How does a binder grip a helical surface where small hydrophobic side chains lie among charges of both signs? It has to cover the greasy parts without leaving buried charges unpaired. That was the problem posed by a TetR family transcriptional regulator from Mycobacteriaceae.

The target sequence was: MLLELLRIDEARLAAELSRFLDGPHDLPAVLHETVRLVLELESRWGAKLFRDVVGLYFSPTRPEEEQWAQHQTFVLLAAEIERSRHRGELYDDTDCYDGAAFFLVGLYALLTSYRDIGPERESVLRRFVKSTVRSLQPQG

The starting binder was this nanobody: QVQLVESGGGLVQVGGSLRLSCVVSGSVVIIVVMGWYRQAPGKRREMVADIYDDGEKFYAGSVKGRFTISRDNAKKTSYLQMNNVKPEDTGVYYCRLFAYRIYWGQGTQVTVSS

Predicted complex (target, then binder):
Amino acid sequence: MLLELLRIDEARLAAELSRFLDGPHDLPAVLHETVRLVLELESRWGAKLFRDVVGLYFSPTRPEEEQWAQHQTFVLLAAEIERSRHRGELYDDTDCYDGAAFFLVGLYALLTSYRDIGPERESVLRRFVKSTVRSLQPQG
Amino acid sequence: QVQLVESGGGLVQVGGSLRLSCVVSGSVVIIVVMGWYRQAPGKRREMVADIYDDGEKFYAGSVKGRFTISRDNAKKTSYLQMNNVKPEDTGVYYCRLFAYRIYWGQGTQVTVSS
């Protein structure tokens, strides 16, 4: 049940992100949109269910088929990081899968740590995106 | 289950042309990047070309202007048109799919003779 709900809503999130990617964007905009979509998912599920599902991804008993690398959102983010590297916008040795994984894991950890919706959480999330961009871009 | 089937490899004369194809079979919801990599004996596998679902293309400097990557999204197929081939283009060419996981084809040999 929880895994099936995750697959359905993760596919919706990925579809929405893919539509955003069809328009003009840069990497910071992609990261911000991802945060927005994950927050929308958290709101739809409610905080408790969202945390339970996130907990399954970090569980040692998680089915191998549900690894982060198999998520469409992860694939989309990794591909966008790689595209930015190909354009010379990032460090040449950027690992796109590490970049996508670190961002998604960090985002989910922050959402479980800063449970109260409000200005403090929004500020932390903005700083998180800014910090991620700085880690990938030579001048960002 | 996802499989990559490469075709079109073989022997080609210096200055000649060859067209590689890679067909993706199986259920894949999202295919963002399709690409071609190559490996010469004793060397590391290197990127040759990548093509994104919106048509943006990237090439290794050594093949730019001579090779063209394209894709047919309806057929889930990518193509590598190799023109004006050189001896250094000899190697095993691998299709690479950027999907739920990275998938590699089995490779197809390209040998540039004379």

Numbering runs sequentially along each chain, without an antibody scheme. All structures and outcomes here were predicted by models, and none was checked by experiment.

At the start, the binder's CDR1 laid V29, I30 and V32 along target Q72, L76 and A79. In CDR2, D54 and E56 formed salt bridges with target R83, E56 also reached target R87, and the rings of Y52 and F58 packed alongside. Binder D50 hydrogen-bonded to target H86, close to the like charge of target E82. From CDR3, F98 covered target A78, A79, C96 and Y97, and I102 leaned on that same tyrosine.

The first round combined V29S and V33R in CDR1 with Y52F and E56D in CDR2, and it underperformed the start in silico. Binder V29 had rested on target Q72, and V33 had grazed target A79. Arginine may have crowded that spot, or the shorter aspartate may have missed the target arginines, but no reliable pose emerged to tell. The starting design stayed.

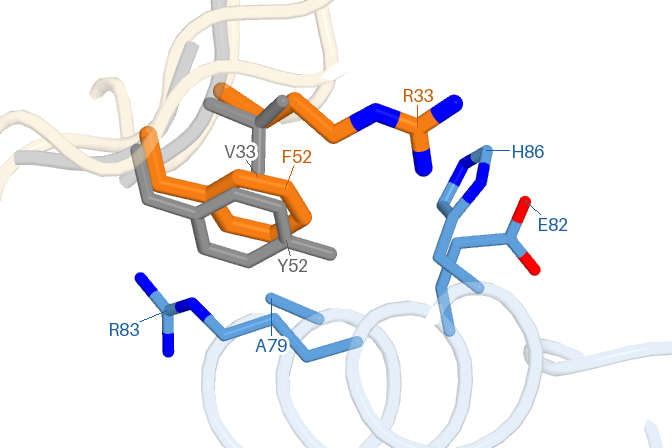
Y52F and V33R near target A79, E82, R83 and H86, with old side chains gray, new ones orange and target residues blue. Throughout, dashed lines are the polar contacts of just the one model drawn; some don't hold up in repeat predictions, and the text doesn't count them.

Round two paired Y52F with A99Q in CDR3, and predicted affinity was far higher. Without its hydroxyl, residue 52 gave up hydrogen bonds to the target backbone at A79 and R83, but its packing spread to target E82 and H86. Where A99 had brushed target V75, Q99 made a backbone hydrogen bond to target Y97. Broader packing may have outweighed the lost bonds, though either swap could have helped. Both were carried forward.

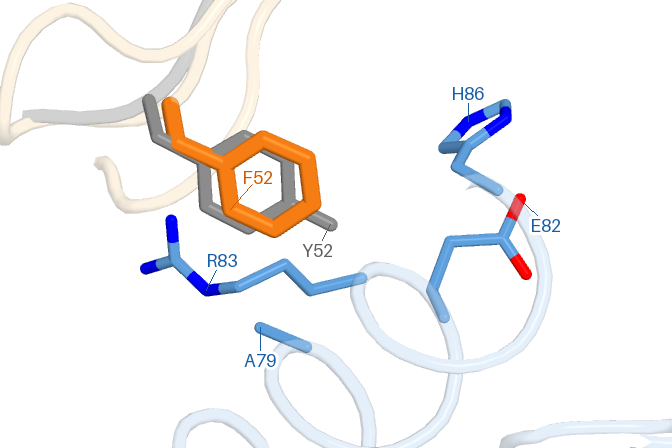
Y52F beside target A79, E82, R83 and H86.

Next came V29S, I30G and K57I, and computed binding went sharply down. Only I30 had held a steady contact, with target Q72, and glycine removed it. New framework contacts appeared, while binder V32 left target A79 and binder E56 lost its bridge to target R87. That suggested a less favorable seating, and the swaps were dropped.

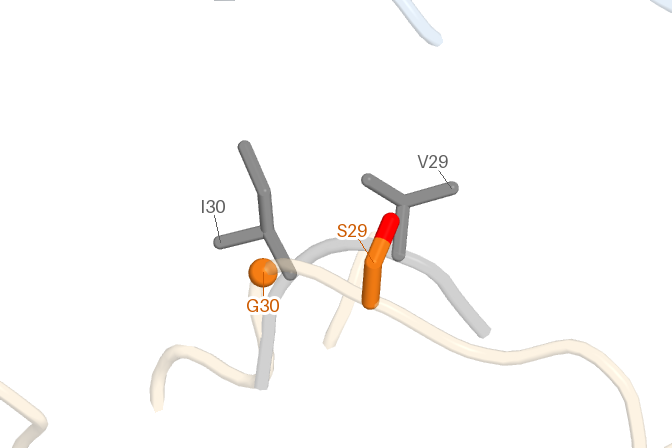
I30G and V29S, with the old binder laid onto the new pose.

Round four, E56Q, F98D and I102V, gave a large predicted loss. It neutralized the partner of target R83 and R87, trimmed the side chain on target Y97, and put an acid where a ring had touched target E82. Repulsion was plausible, although the binder could not be placed with confidence.

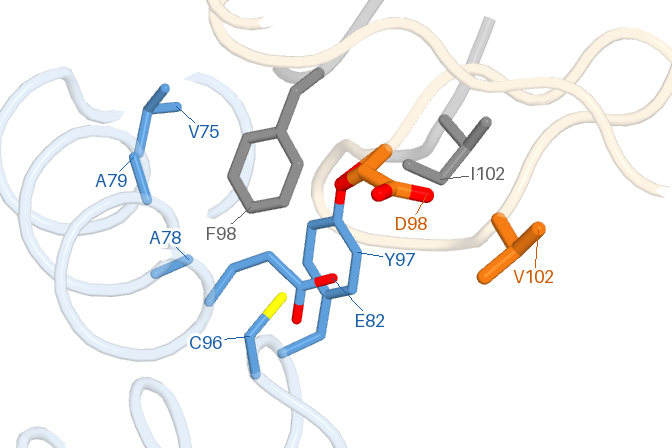
F98D and I102V near target A78, A79, E82, C96 and Y97.

The CDR2 swaps D50E, F52L and D54N were predicted to impair binding severely. They lengthened an acid near target E82, removed a broadly packed ring, and took away a charge paired with target R83. With no trustworthy pose, each remained a suspect.

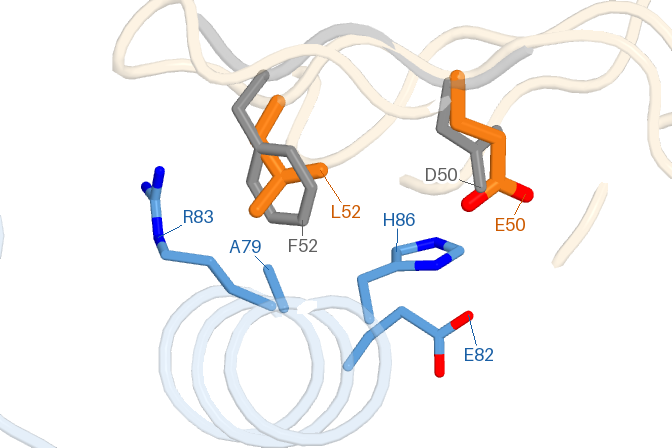
F52L and D50E laid onto the earlier design's pose, near target A79, E82, R83 and H86.

Round six brought V32Q, M34V and F98L, which outperformed the best design so far in silico. Binder residue 32 moved from target A79 to V75, while residue 34 made no steady contact either way. The smaller L98 kept target E82, C96 and Y97 but released A78 and A79. Although binder I30 left target Q72, binder V33 now covered target A79, D53 bridged to target R83, and R101 made a backbone hydrogen bond to target Y97. The loops seemed to have settled more favorably, and all three swaps were kept.

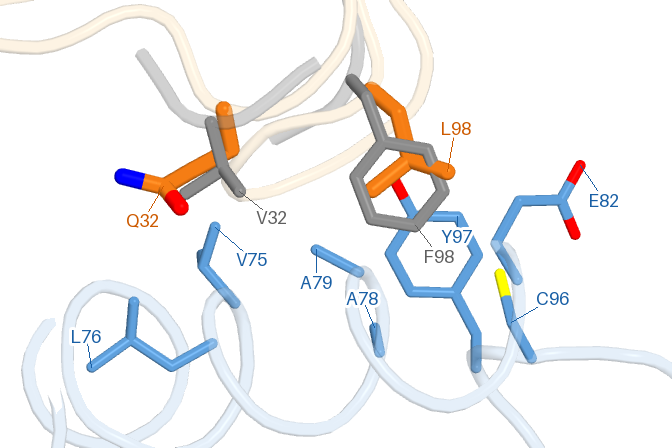
F98L and V32Q near target V75, A79, E82, C96 and Y97.

With F52L, F58Y, L98V and Y100M, predicted affinity was much lower. The two CDR2 rings had shared target R83 and H86, while in CDR3, L98 had met target C96 and Y97, and Y100 target V75. Disturbing both patches may have cost too much packing, but the new contacts were uncertain.

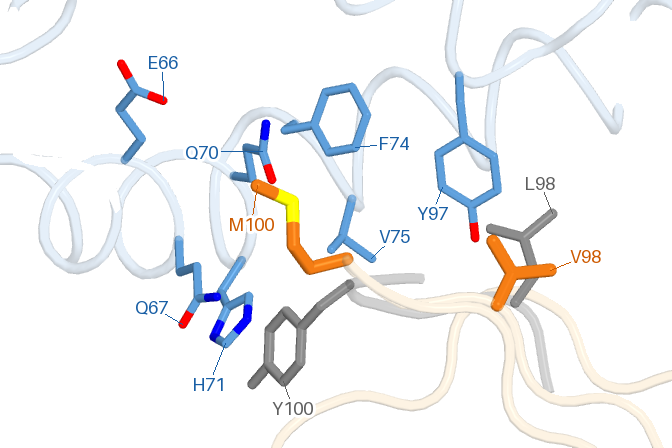
Y100M and L98V laid onto the earlier design's pose, near target Q70, F74, V75 and Y97.

Round eight tried F52Y and L98I, and computed binding fell steeply. One swap restored a hydroxyl beside target A79 and R83, and the other moved a branch toward the backbone beside target C96 and Y97. No dependable pose resulted, hinting that at least one site was sensitive to fine differences in shape or polarity.

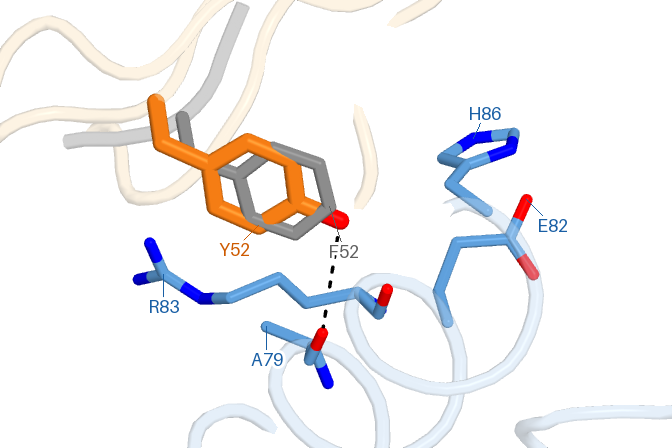
F52Y beside target A79, E82, R83 and H86.

L98I returned with Y100V and R101W, for a large predicted loss. Isoleucine kept leucine's partners and added target A78, so its contacts did not explain the result. Binder residue 100 shifted from target V75 to A69, Q70 and F74. W101 merely skimmed target Q67 and Y97, and its lost backbone hydrogen bond may have mattered. The round-six design stood.

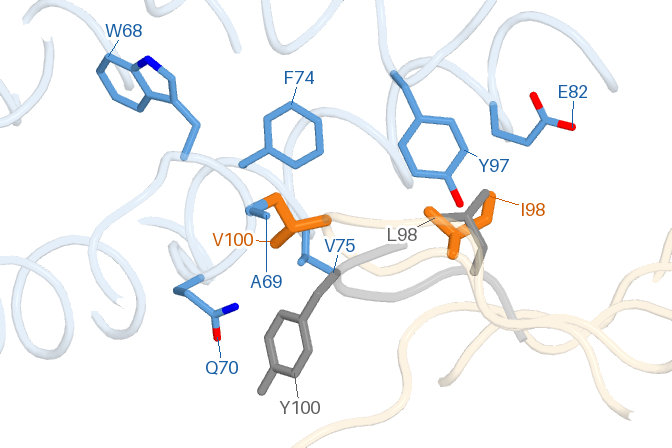
L98I and Y100V near target A69, Q70, F74, E82 and Y97.

Round ten introduced I30G, D53R, Y100S and I102R, and was predicted to improve binding. G30 scarcely met target V75, R53 lost the bridge to target R83, S100 gave up target V75, and R102 left target Y97. Binder Q32, however, gained packing on target L76 and A79. Smaller side chains may have let the loops sit closer, though the contacts explained the gain poorly. All four swaps went forward.

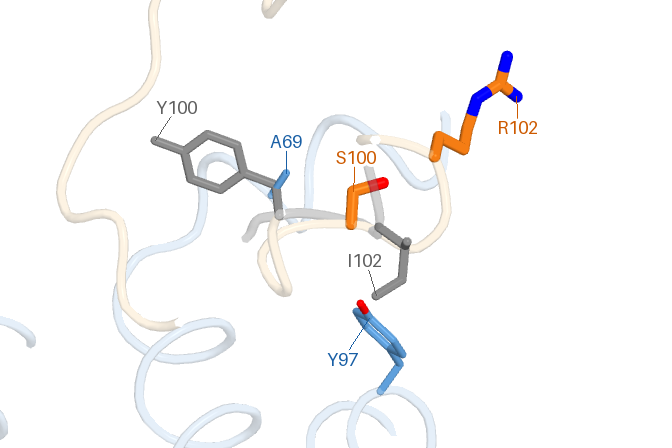
Y100S and I102R near target A69 and Y97, with the old binder laid onto the new pose.

Then E56L and F58M, both in CDR2, underperformed badly in silico. Leucine could not replace glutamate's bridges to target R83 and R87, and methionine lacked the flat face that had lain against those arginines and target H86. Either could explain why no convincing pose was found.

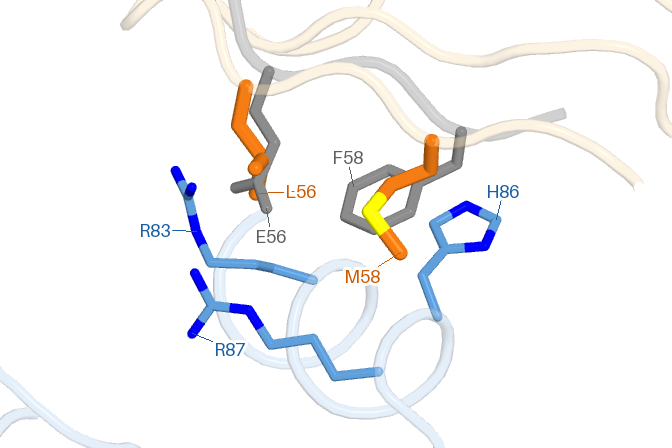
F58M and E56L beside target R83, H86 and R87.

In round twelve, Q32A, Q99A and R101G lowered predicted affinity. The glutamines had packed along target A69, V75, L76 and A79, whereas the alanines made only glancing contact. In the best design so far, R101 formed salt bridges with target E65, D95 and D98; glycine offered just a backbone hydrogen bond to target Y97. Lost reach and charge were the likely costs.

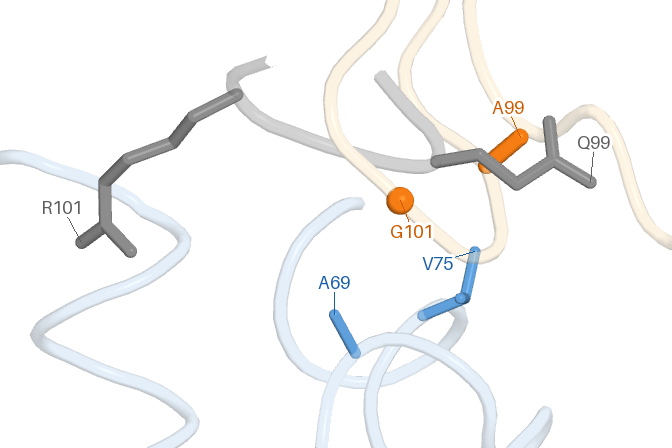
R101G and Q99A near target A69 and V75, with the old binder laid onto the new pose.

D54W and E56L followed, and computed binding went far down. Both acids had paired with target R83. The binder now adopted a different pose, with W54 on target Q72, V75 and L76, and L56 on target S18. The acids had apparently helped to orient it.

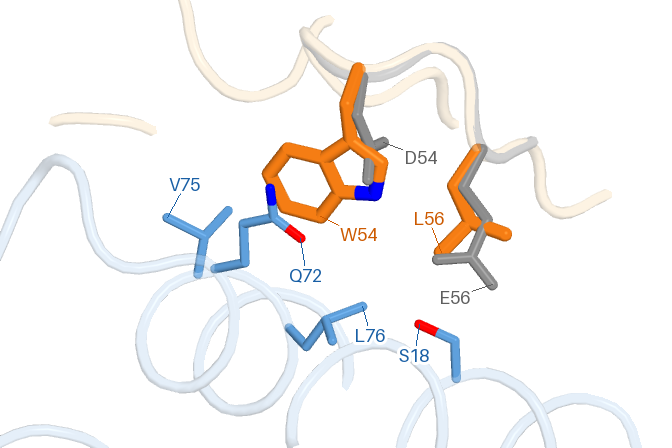
E56L and D54W near target S18, Q72, V75 and L76, with the old binder laid onto the new pose.

Round fourteen combined D54S, E56P, L98R and S100T, and was predicted to impair binding greatly. S100 had made little contact, but both acids facing target R83 were gone, and a long, charged side chain replaced leucine at the largely nonpolar patch around target A78 and C96. The pose was too uncertain to separate these possible causes.

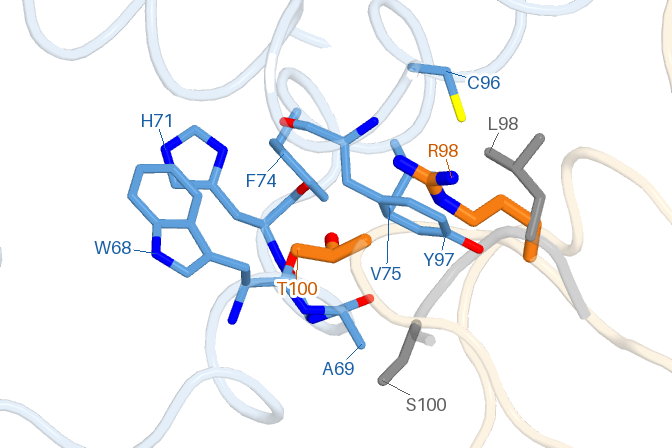
L98R and S100T laid onto the earlier design's pose, near target A69, V75, C96 and Y97.

Q32V, F52Y and S100Y restored three starting residues and produced a predicted loss. V32 no longer reached target A79, and Y100 only brushed target Q70. Y52 regained its hydrogen bonds to the target backbone but surrendered target E82 and H86, while binder D50 and L98 also lost packing. Coverage again seemed worth more than those bonds.

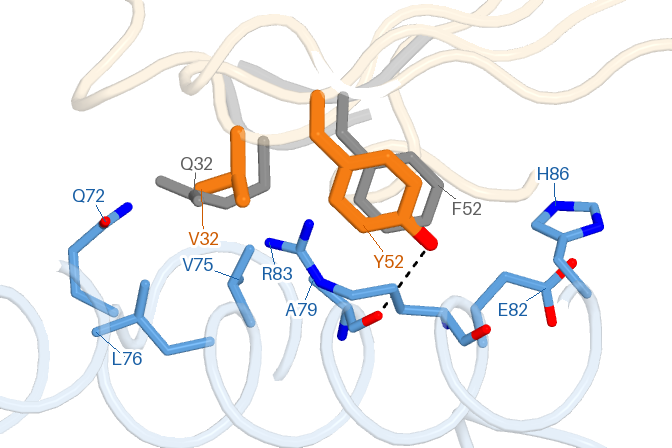
F52Y and Q32V near target V75, L76, A79, E82, R83 and H86.

With V33Y, L98S and R101M, predicted affinity was far lower. Binder residue 33 moved from target A79 to E82, and binder Q32 lost that alanine too. Serine retained little of leucine's packing, and M101 touched target C96 in place of the salt bridges. CDR3 had probably lost both its hydrophobic and its charged hold.

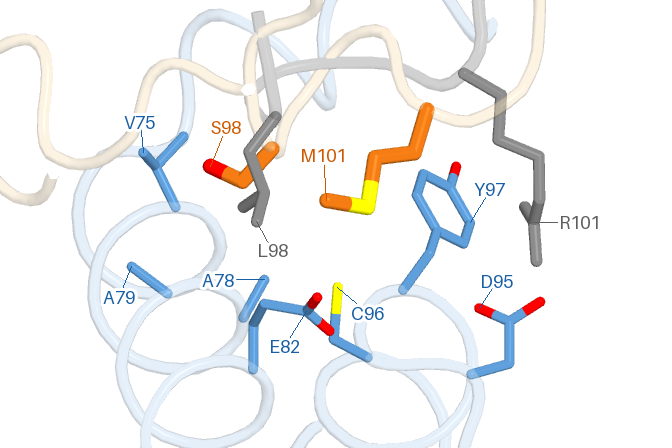
L98S and R101M near target A78, E82, D95, C96 and Y97.

The best design overall came from round ten and far outperformed the start in silico. It carried I30G, V32Q, M34V, Y52F, D53R, F98L, A99Q, Y100S and I102R.

Its sequence was: QVQLVESGGGLVQVGGSLRLSCVVSGSVVGIQVVGWYRQAPGKRREMVADIFRDGEKFYAGSVKGRFTISRDNAKKTSYLQMNNVKPEDTGVYYCRLLQSRRYWGQGTQVTVSS

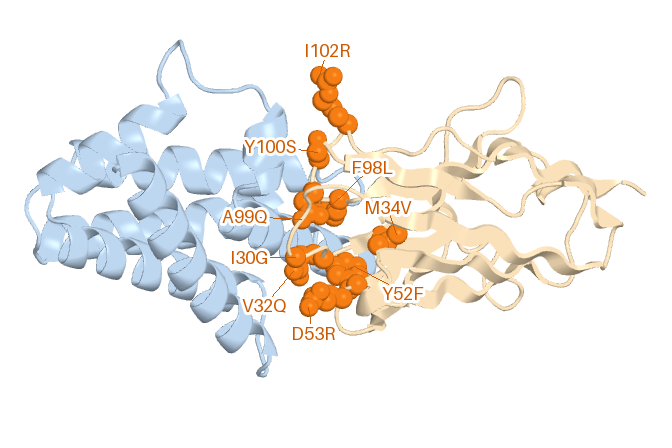
The final complex, with the target pale blue, the binder pale orange and side chains that differ from the start as orange spheres.

So what did this target want? Swaps always came in groups, so each preference is an inference. In CDR2, the predictions favored acids at 54 and 56 facing target R83 and R87, with phenylalanines at 52 and 58 against target R83 and H86. In CDR3, they favored leucine at 98 on the patch around target A78 and C96, and arginine at 101 facing target E65, D95 and D98. Glutamines at binder 32 and 99, with a compact valine at 33, covered the target helix from A69 to A79. The predictions disfavored designs that erased those charge pairs, cut the glutamines short, replaced F52 with tyrosine or leucine, or put a polar, charged or beta-branched side chain at binder position 98.